Tuning a minibinder against an Actinomadura NUDIX protein

The surface covered on this target, a NUDIX domain-containing protein from Actinomadura, was a largely hydrophobic stretch of strands bordered by loops and the start of a helix. A 63-residue minibinder lay across it with two helices.

Target sequence: MTPADAQAKPAPYTCVVDAMLILVRDGKVLLAQRQGTGYADGCWNLPSGKLEAGETVTHATVREGLEEIGVHITEDDLDFVHLCHYRNSRGEARMGVFFTARHWKGEPHNAEPHKCAQIDWFPFDALPEATYPYTAEGLAAYRRGVLFNAVGWH

Starting binder sequence: MTEAQRENKRYALRILAGIIRMLKEHLEELEREGGEEARRQAEDVRHLIRVFEEIREYVMAKN

Here is the predicted structure of the unmutated complex.
């Protein structure tokens, strides 16, 4: 199946939408290492999470930034950079919406220690080996100006 | 924006249009079915439609 064929294919009814936040400082991106979640623990991921009921994607992005890393972002300072139709290793479809933030207030810190082992800044060309593929693909797309990608469907 | 990027944008918009169309058709089916389960599912589908419409606007706005 190619991305062009997806228009004729029913969207999975349970397709999850994730808001993914790319913070860049001094040429590095902020990642958080998962722990205690039961899925992809030990992998590095972007600050991110599922949309909640009735929530917009930019509201979710701001909320997750505050909840996970303690930063305050005005929604109007978010810039959409990438949309990823991601199929994980269990065959579950997700739609990842990736934003950068032009400005934020506060120093990023680990605000959810029960779900996150640590946060750190990484150069784009030296991401951790255990970077979750969803995150890695979104960061590569951001650097290349690619608006849409389908990952995990072949 | 390069020509490759413009083509990628058009492709993204086609995918989103298809998804939105399928969700709207599913919503119509749920509304005809009725009942508590169908109502609960319909609310989720309405939310997804709004979300994908918003994403479409973000894609359309990229230069």
């Amino acid at each position: 199946m190619t991305p062009a064929d997806a228009q004729a294919k029913p969207a999975p009814y349970t397709c999850v939408v994730d808001a993914m936040l790319i913070l860049v400082r001094d040429g590095k991106v902020l990642l958080a290492q998962r722990q205690g979640t039961g899925y992809a623990d030990g992998c590095w991921n972007l600050p991110s999470g599922k949309l909640e009921a009735g929530e917009t994607v930019t509201h979710a992005t701001v909320r997750e930034g505050l909840e996970e890393i303690g930063v305050h972002i005005t929604e109007d300072d978010l810039d959409f950079v990438h949309l990823c139709h991601y199929r994980n290793s269990r065959g579950e479809a997700r739609m990842g919406v990736f934003f950068t933030a032009r400005h934020w207030k506060g120093e990023p810190h680990n605000a959810e220690p029960h779900k996150c082992a640590q946060i750190d800044w990484f150069p784009f060309d030296a991401l951790p080996e255990a970077t979750y593929p969803y995150t890695a693909e979104g960061l590569a797309a951001y650097r290349r100006g690619v608006l849409f990608n389908a990952v995990g469907w072949h | 924006m390069t020509e490759a990027q413009r083509e990628n944008k058009r492709y993204a918009l086609r995918i989103l249009a298809g998804i939105i169309r399928m969700l709207k058709e599913h919503l119509e089916e749920l509304e005809r079915e009725g009942g508590e389960e169908a109502r609960r599912q319909a609310e989720d589908v309405r939310h997804l439609i709004r979300v994908f419409e918003e994403i479409r606007e973000y894609v359309m706005a990229k230069n």

All structures and binding outcomes here were predictions, with no affinity measurements behind them.

The binder's first helix ran past target Leu147 and Phe148, while its second reached from the target loop around Ala53 to Phe80. Each trial changed the best design so far, called the template, which was replaced only when a variant outranked it.

Trial 1. The mutant with leucine in place of Gln5 and valine in place of Tyr58 was predicted to bind less avidly than the template. Gln5, early in the first helix, had only grazed target Arg144 and Gly145, whereas Tyr58, in the second, had rested against target Phe80 and Phe99. The variant could not be placed reliably. Valine may have been too short to reach those rings, but the changes were not tested separately.

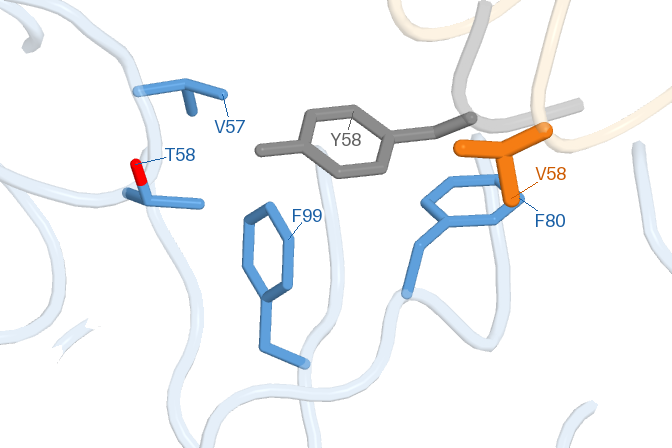
Valine (orange) in place of binder Tyr58 (gray), with target Val57, Thr58, Phe80 and Phe99 in blue. Only one of the repeated predictions is pictured each time, with dashes for its possible hydrogen bonds; the description keeps to bonds found in a majority of the models.

Trial 2. With asparagine in place of Gln5 and threonine in place of Gln41, computed binding was far worse than the template's. Gln5 was peripheral and Gln41, in the second helix, had no lasting target contact, so contacts did not explain the loss. No dependable pose emerged. Both new residues favor helices less than glutamine does, which may have mattered.

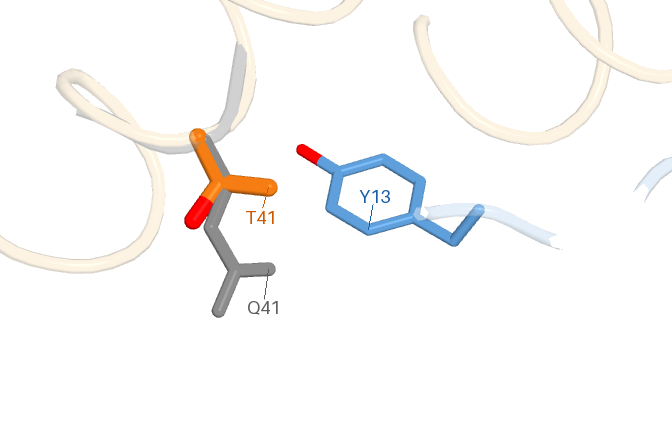
Threonine in place of binder Gln41, overlaid on the template's pose, with target Tyr13.

Trial 3. For predicted binding, methionine in place of Ile15 was essentially inconsequential. Both side chains leaned on target Phe148 from the first helix, suggesting that one hydrophobic residue simply stood in for another.

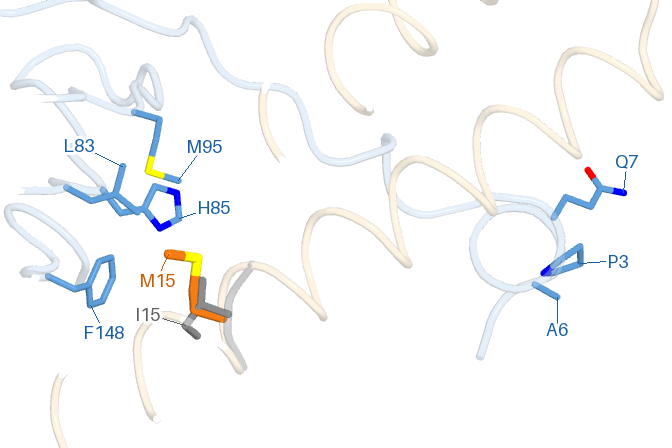
Methionine in place of binder Ile15, with target Leu83, His85, Met95 and Phe148.

Trial 4. Benchmarked against the template, the variant with asparagine in place of Ile15 ranked higher for predicted binding. Asparagine kept the contact with target Phe148 and added a hydrogen bond to target His85. Neither an isoleucine nor a methionine side chain offered that bond, making it the likely source of the gain. Asn15 was carried forward.

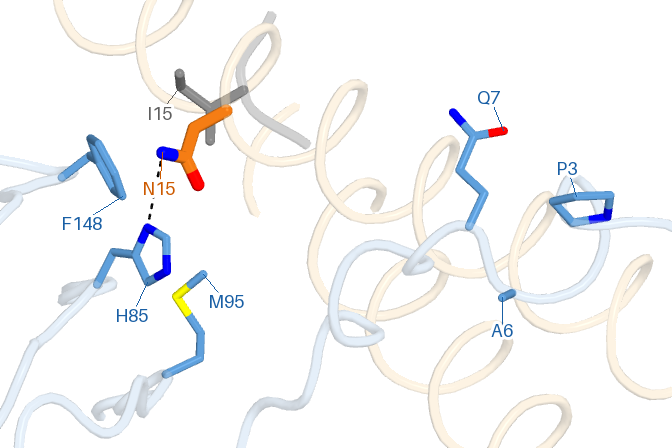
Asparagine in place of binder Ile15, with target His85, Met95 and Phe148.

Trial 5. The mutant with threonine in place of Asn15 and leucine in place of Phe52 was expected to bind far less avidly than the template. Asn15 had bonded to target His85, and Phe52, in the second helix, had covered target Cys15, Val17 and Met95. The shorter threonine might have missed the histidine, but with paired changes and an uncertain pose, the cause stayed open.

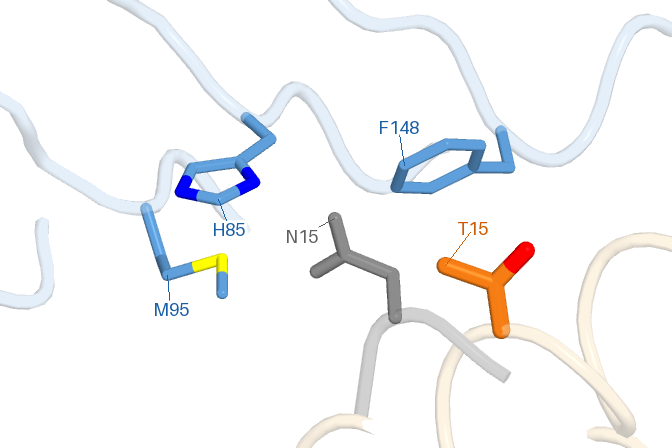
Threonine in place of binder Asn15, with target His85, Met95 and Phe148.

Trial 6. With phenylalanine in place of Ala12, modelled binding was far worse than the template's. The alanine's methyl group had sat against target Phe148, and the variant found no convincing position. There was probably no room for a ring beneath the first helix here.

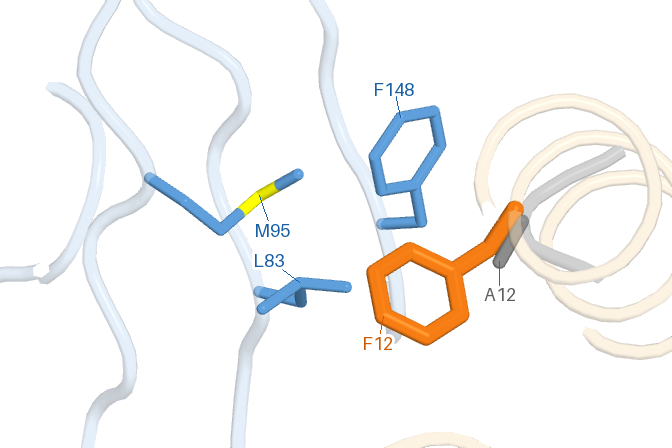
Phenylalanine in place of binder Ala12, overlaid on the template's pose, with target Leu83, Met95 and Phe148.

Trial 7. Phenylalanine in place of His47, together with leucine in place of Tyr58, was highly beneficial for predicted binding. His47, in the second helix, had touched target Ala53 and Gly54 and hydrogen-bonded to the backbone of Gly54 and Glu55. Phe47 gave up those bonds but spread over the same loop and reached Leu51. Leu58 retained target Phe80 and Phe99 while shedding the tyrosine's contacts with Val57 and Thr58. Elsewhere, binder Gln5 lost a backbone hydrogen bond to target Gly145. A better hydrophobic fit plausibly outweighed the lost bonds, though neither change could be credited alone. Both entered the template.

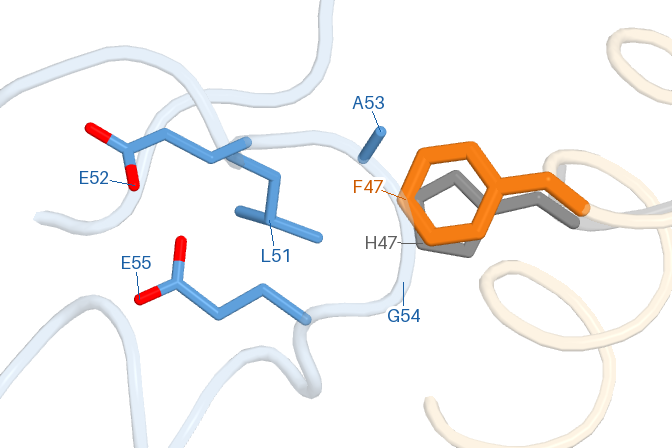
Phenylalanine in place of binder His47, with the target stretch from Leu51 to Glu55.

Trial 8. Compared with the template, the variant with histidine in place of Leu58 ranked lower for computed binding. Histidine still met target Phe80 and Phe99, and binder Gln5 regained its bond to target Gly145. A polar ring presumably suited this oily patch less well than leucine did.

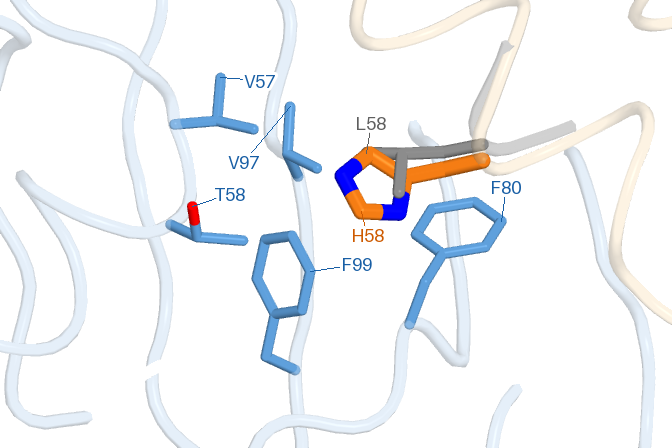
Histidine in place of binder Leu58, with target Phe80, Val97 and Phe99.

Trial 9. The mutant with alanine in place of Val51 and valine in place of Lys62 was predicted to bind more avidly than the template. In the second helix, Ala51 only brushed target Val17 and Leu51, which Val51 had pressed against. In the terminal loop, Val62 kept target Phe80 and Leu147 but lost the lysine's hydrogen bond to the Phe80 backbone. Other binder contacts shifted: Phe47 traded target Gly54 for Glu52, Phe52 traded target Val17 for Tyr13, and Gln5 bonded to target Gly145 again. The binder may have settled into a better seat, through either change or both. Both were kept.

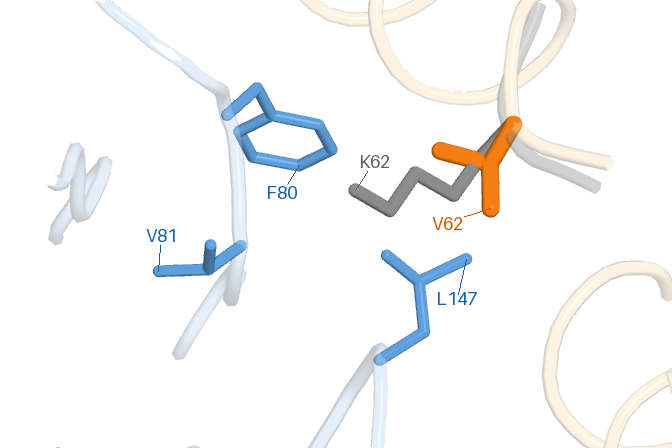
Valine in place of binder Lys62, with target Phe80, Val81 and Leu147.

Trial 10. With glutamine in place of Phe47 and leucine in place of Phe52, predicted binding was about on par with the template's. Gln47 kept target Ala53 but lost Leu51 and Glu52, while Leu52 kept target Met95 but lost Tyr13 and Cys15. New packing of binder Leu48 against target Cys15, and binder Ile55 against target Val57, may have compensated. The template stood.

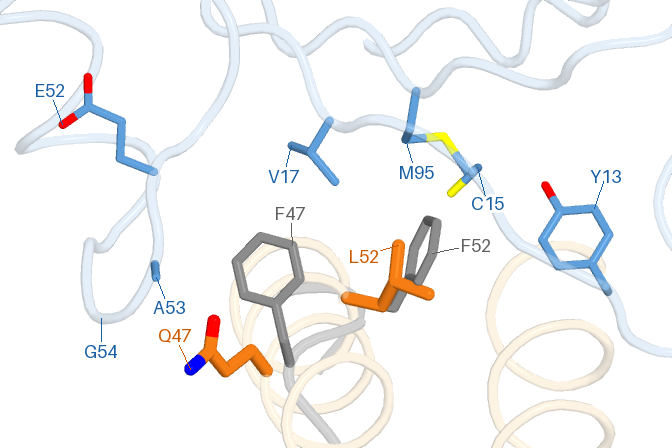
Glutamine in place of binder Phe47 and leucine in place of Phe52, with target Tyr13, Cys15, Ala53 and Met95.

Trial 11. Lysine in place of Phe47, along with glycine in place of Leu48, was very harmful to modelled binding. Lys47 held only target Ala53, Gly48 lost the leucine's light touch on target Cys15 and Val17, and binder Phe52 left target Tyr13. Glutamine had shown the same reduced contact at position 47 without evident cost, so the new charge or a helix loosened by glycine seemed likelier causes.

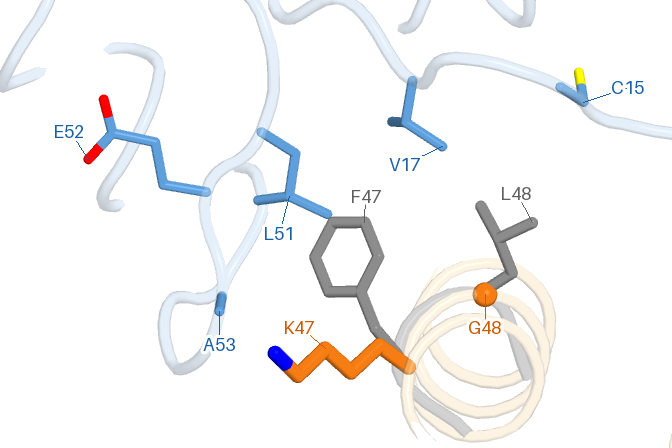
Lysine in place of binder Phe47 and glycine in place of Leu48, with target Cys15, Val17, Leu51, Glu52 and Ala53.

Trial 12. The mutant with methionine in place of Lys9 was expected to bind much less avidly than the template. Lys9, in the first helix, had lain against target Leu147, and the variant gave no trustworthy pose. Methionine could in principle have packed similarly, so that contact did not account for the result.

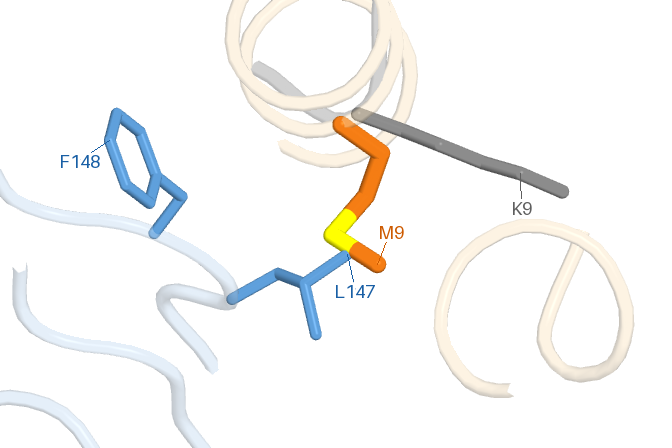
Methionine in place of binder Lys9, overlaid on the template's pose, with target Leu147 and Phe148.

Trial 13. With arginine in place of Glu54, computed binding was far worse than the template's. From the second helix, Glu54 had nestled against target Thr56 and Val57 and hydrogen-bonded to the Val57 backbone, where a target helix began. Exposed backbone amides at a helix start favor a carboxylate, so a long, positive side chain was probably a poor match, although the variant's placement was unresolved.

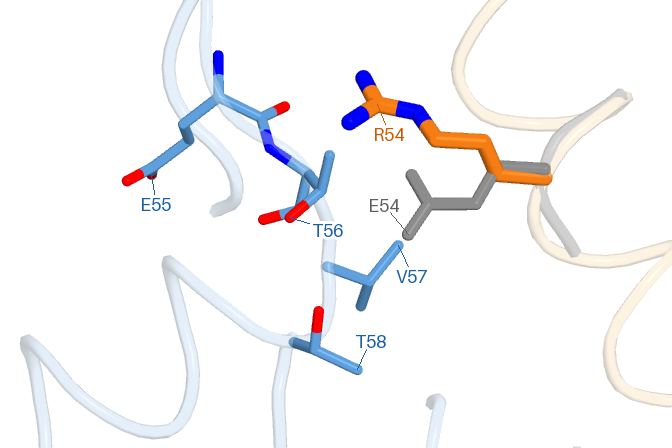
Arginine in place of binder Glu54, overlaid on the template's pose, with target Glu55, Thr56, Val57 and Thr58.

Trial 14. Alanine in place of Leu48, combined with methionine in place of Val59, was strongly detrimental to predicted binding. Ala48 made no steady contact. Late in the second helix, Met59 reached target Leu83 and Leu147 in addition to the valine's partner Phe80, while binder Lys9 lost target Leu147. Crowding by methionine or the loss of Leu48 could have been responsible, and broader contact alone was no guide to the outcome.

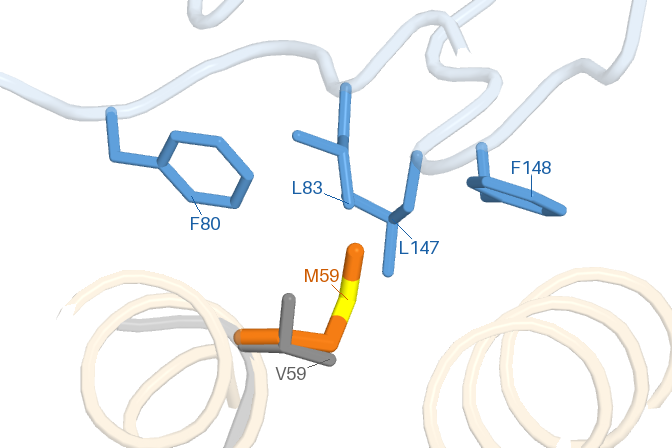
Methionine in place of binder Val59, with target Phe80, Leu83, Leu147 and Phe148.

Trial 15. Benchmarked against the template, the variant with glutamine in place of Phe47 ranked about equally for predicted binding. Gln47 again touched only target Ala53, and binder Phe52 moved from target Tyr13 to Val17. The ring's wider coverage of the loop therefore appeared dispensable in this setting, though Phe47 stayed in the template.

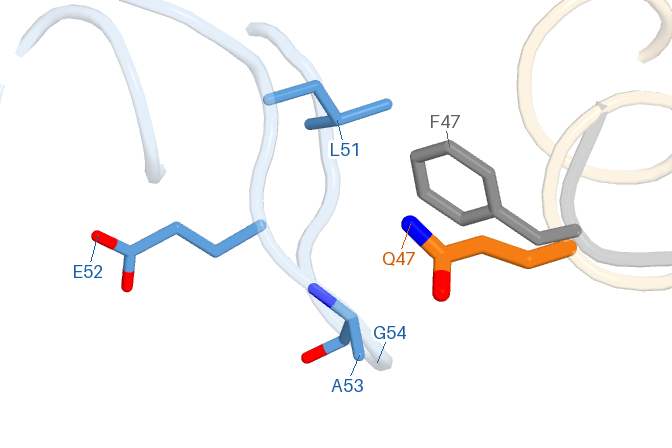
Glutamine in place of binder Phe47, with target Leu51, Glu52, Ala53 and Gly54.

Trial 16. The mutant with tryptophan in place of Phe47 was predicted to bind less avidly than the template. Tryptophan met the same target residues, Leu51, Glu52 and Ala53. Binder Phe52 and Ile55 gained target Val17, but Phe52 lost target Tyr13 and Gln5 lost its bond to target Gly145. The bulkier ring may have nudged the whole binder into a less favorable position.

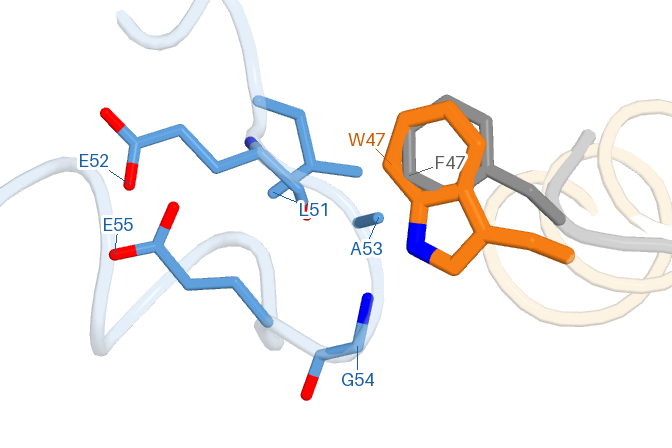
Tryptophan in place of binder Phe47, with the target stretch from Leu51 to Glu55.

The best design came from trial 9 and carried Asn15, Phe47, Ala51, Leu58 and Val62. It was predicted to bind far better than the starting design, with a confidently modelled interface.

Final binder sequence: MTEAQRENKRYALRNLAGIIRMLKEHLEELEREGGEEARRQAEDVRFLIRAFEEIRELVMAVN

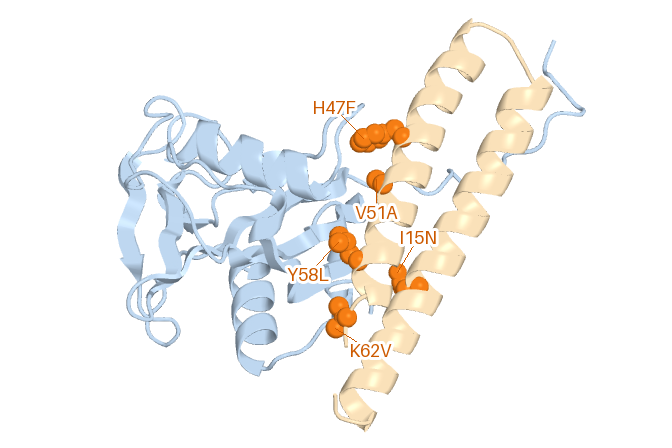
The final complex, with the target pale blue, the binder pale orange and side chains that differ from the start as orange spheres.

Along the binder's first helix, the predictions favored a small Ala12 against target Phe148, an Asn15 able to hydrogen-bond to target His85, and keeping Lys9 beside target Leu147. Along the second, they favored the acidic Glu54 at the backbone of target Val57 and the hydrophobic Leu58 against target Phe80 and Phe99. A small Ala51 and a nonpolar Val62 were favored as a pair. Binder position 47 accepted phenylalanine or glutamine, and position 52 tolerated leucine alongside that glutamine.

The predictions disfavored a large ring at binder position 12, methionine at 9, tryptophan at 47, arginine at 54 and histidine at 58. Variants that replaced Gln5, Gln41, Leu48 or Val59 also fared poorly, but always carried a second change, so the case for preserving each of those residues was less certain.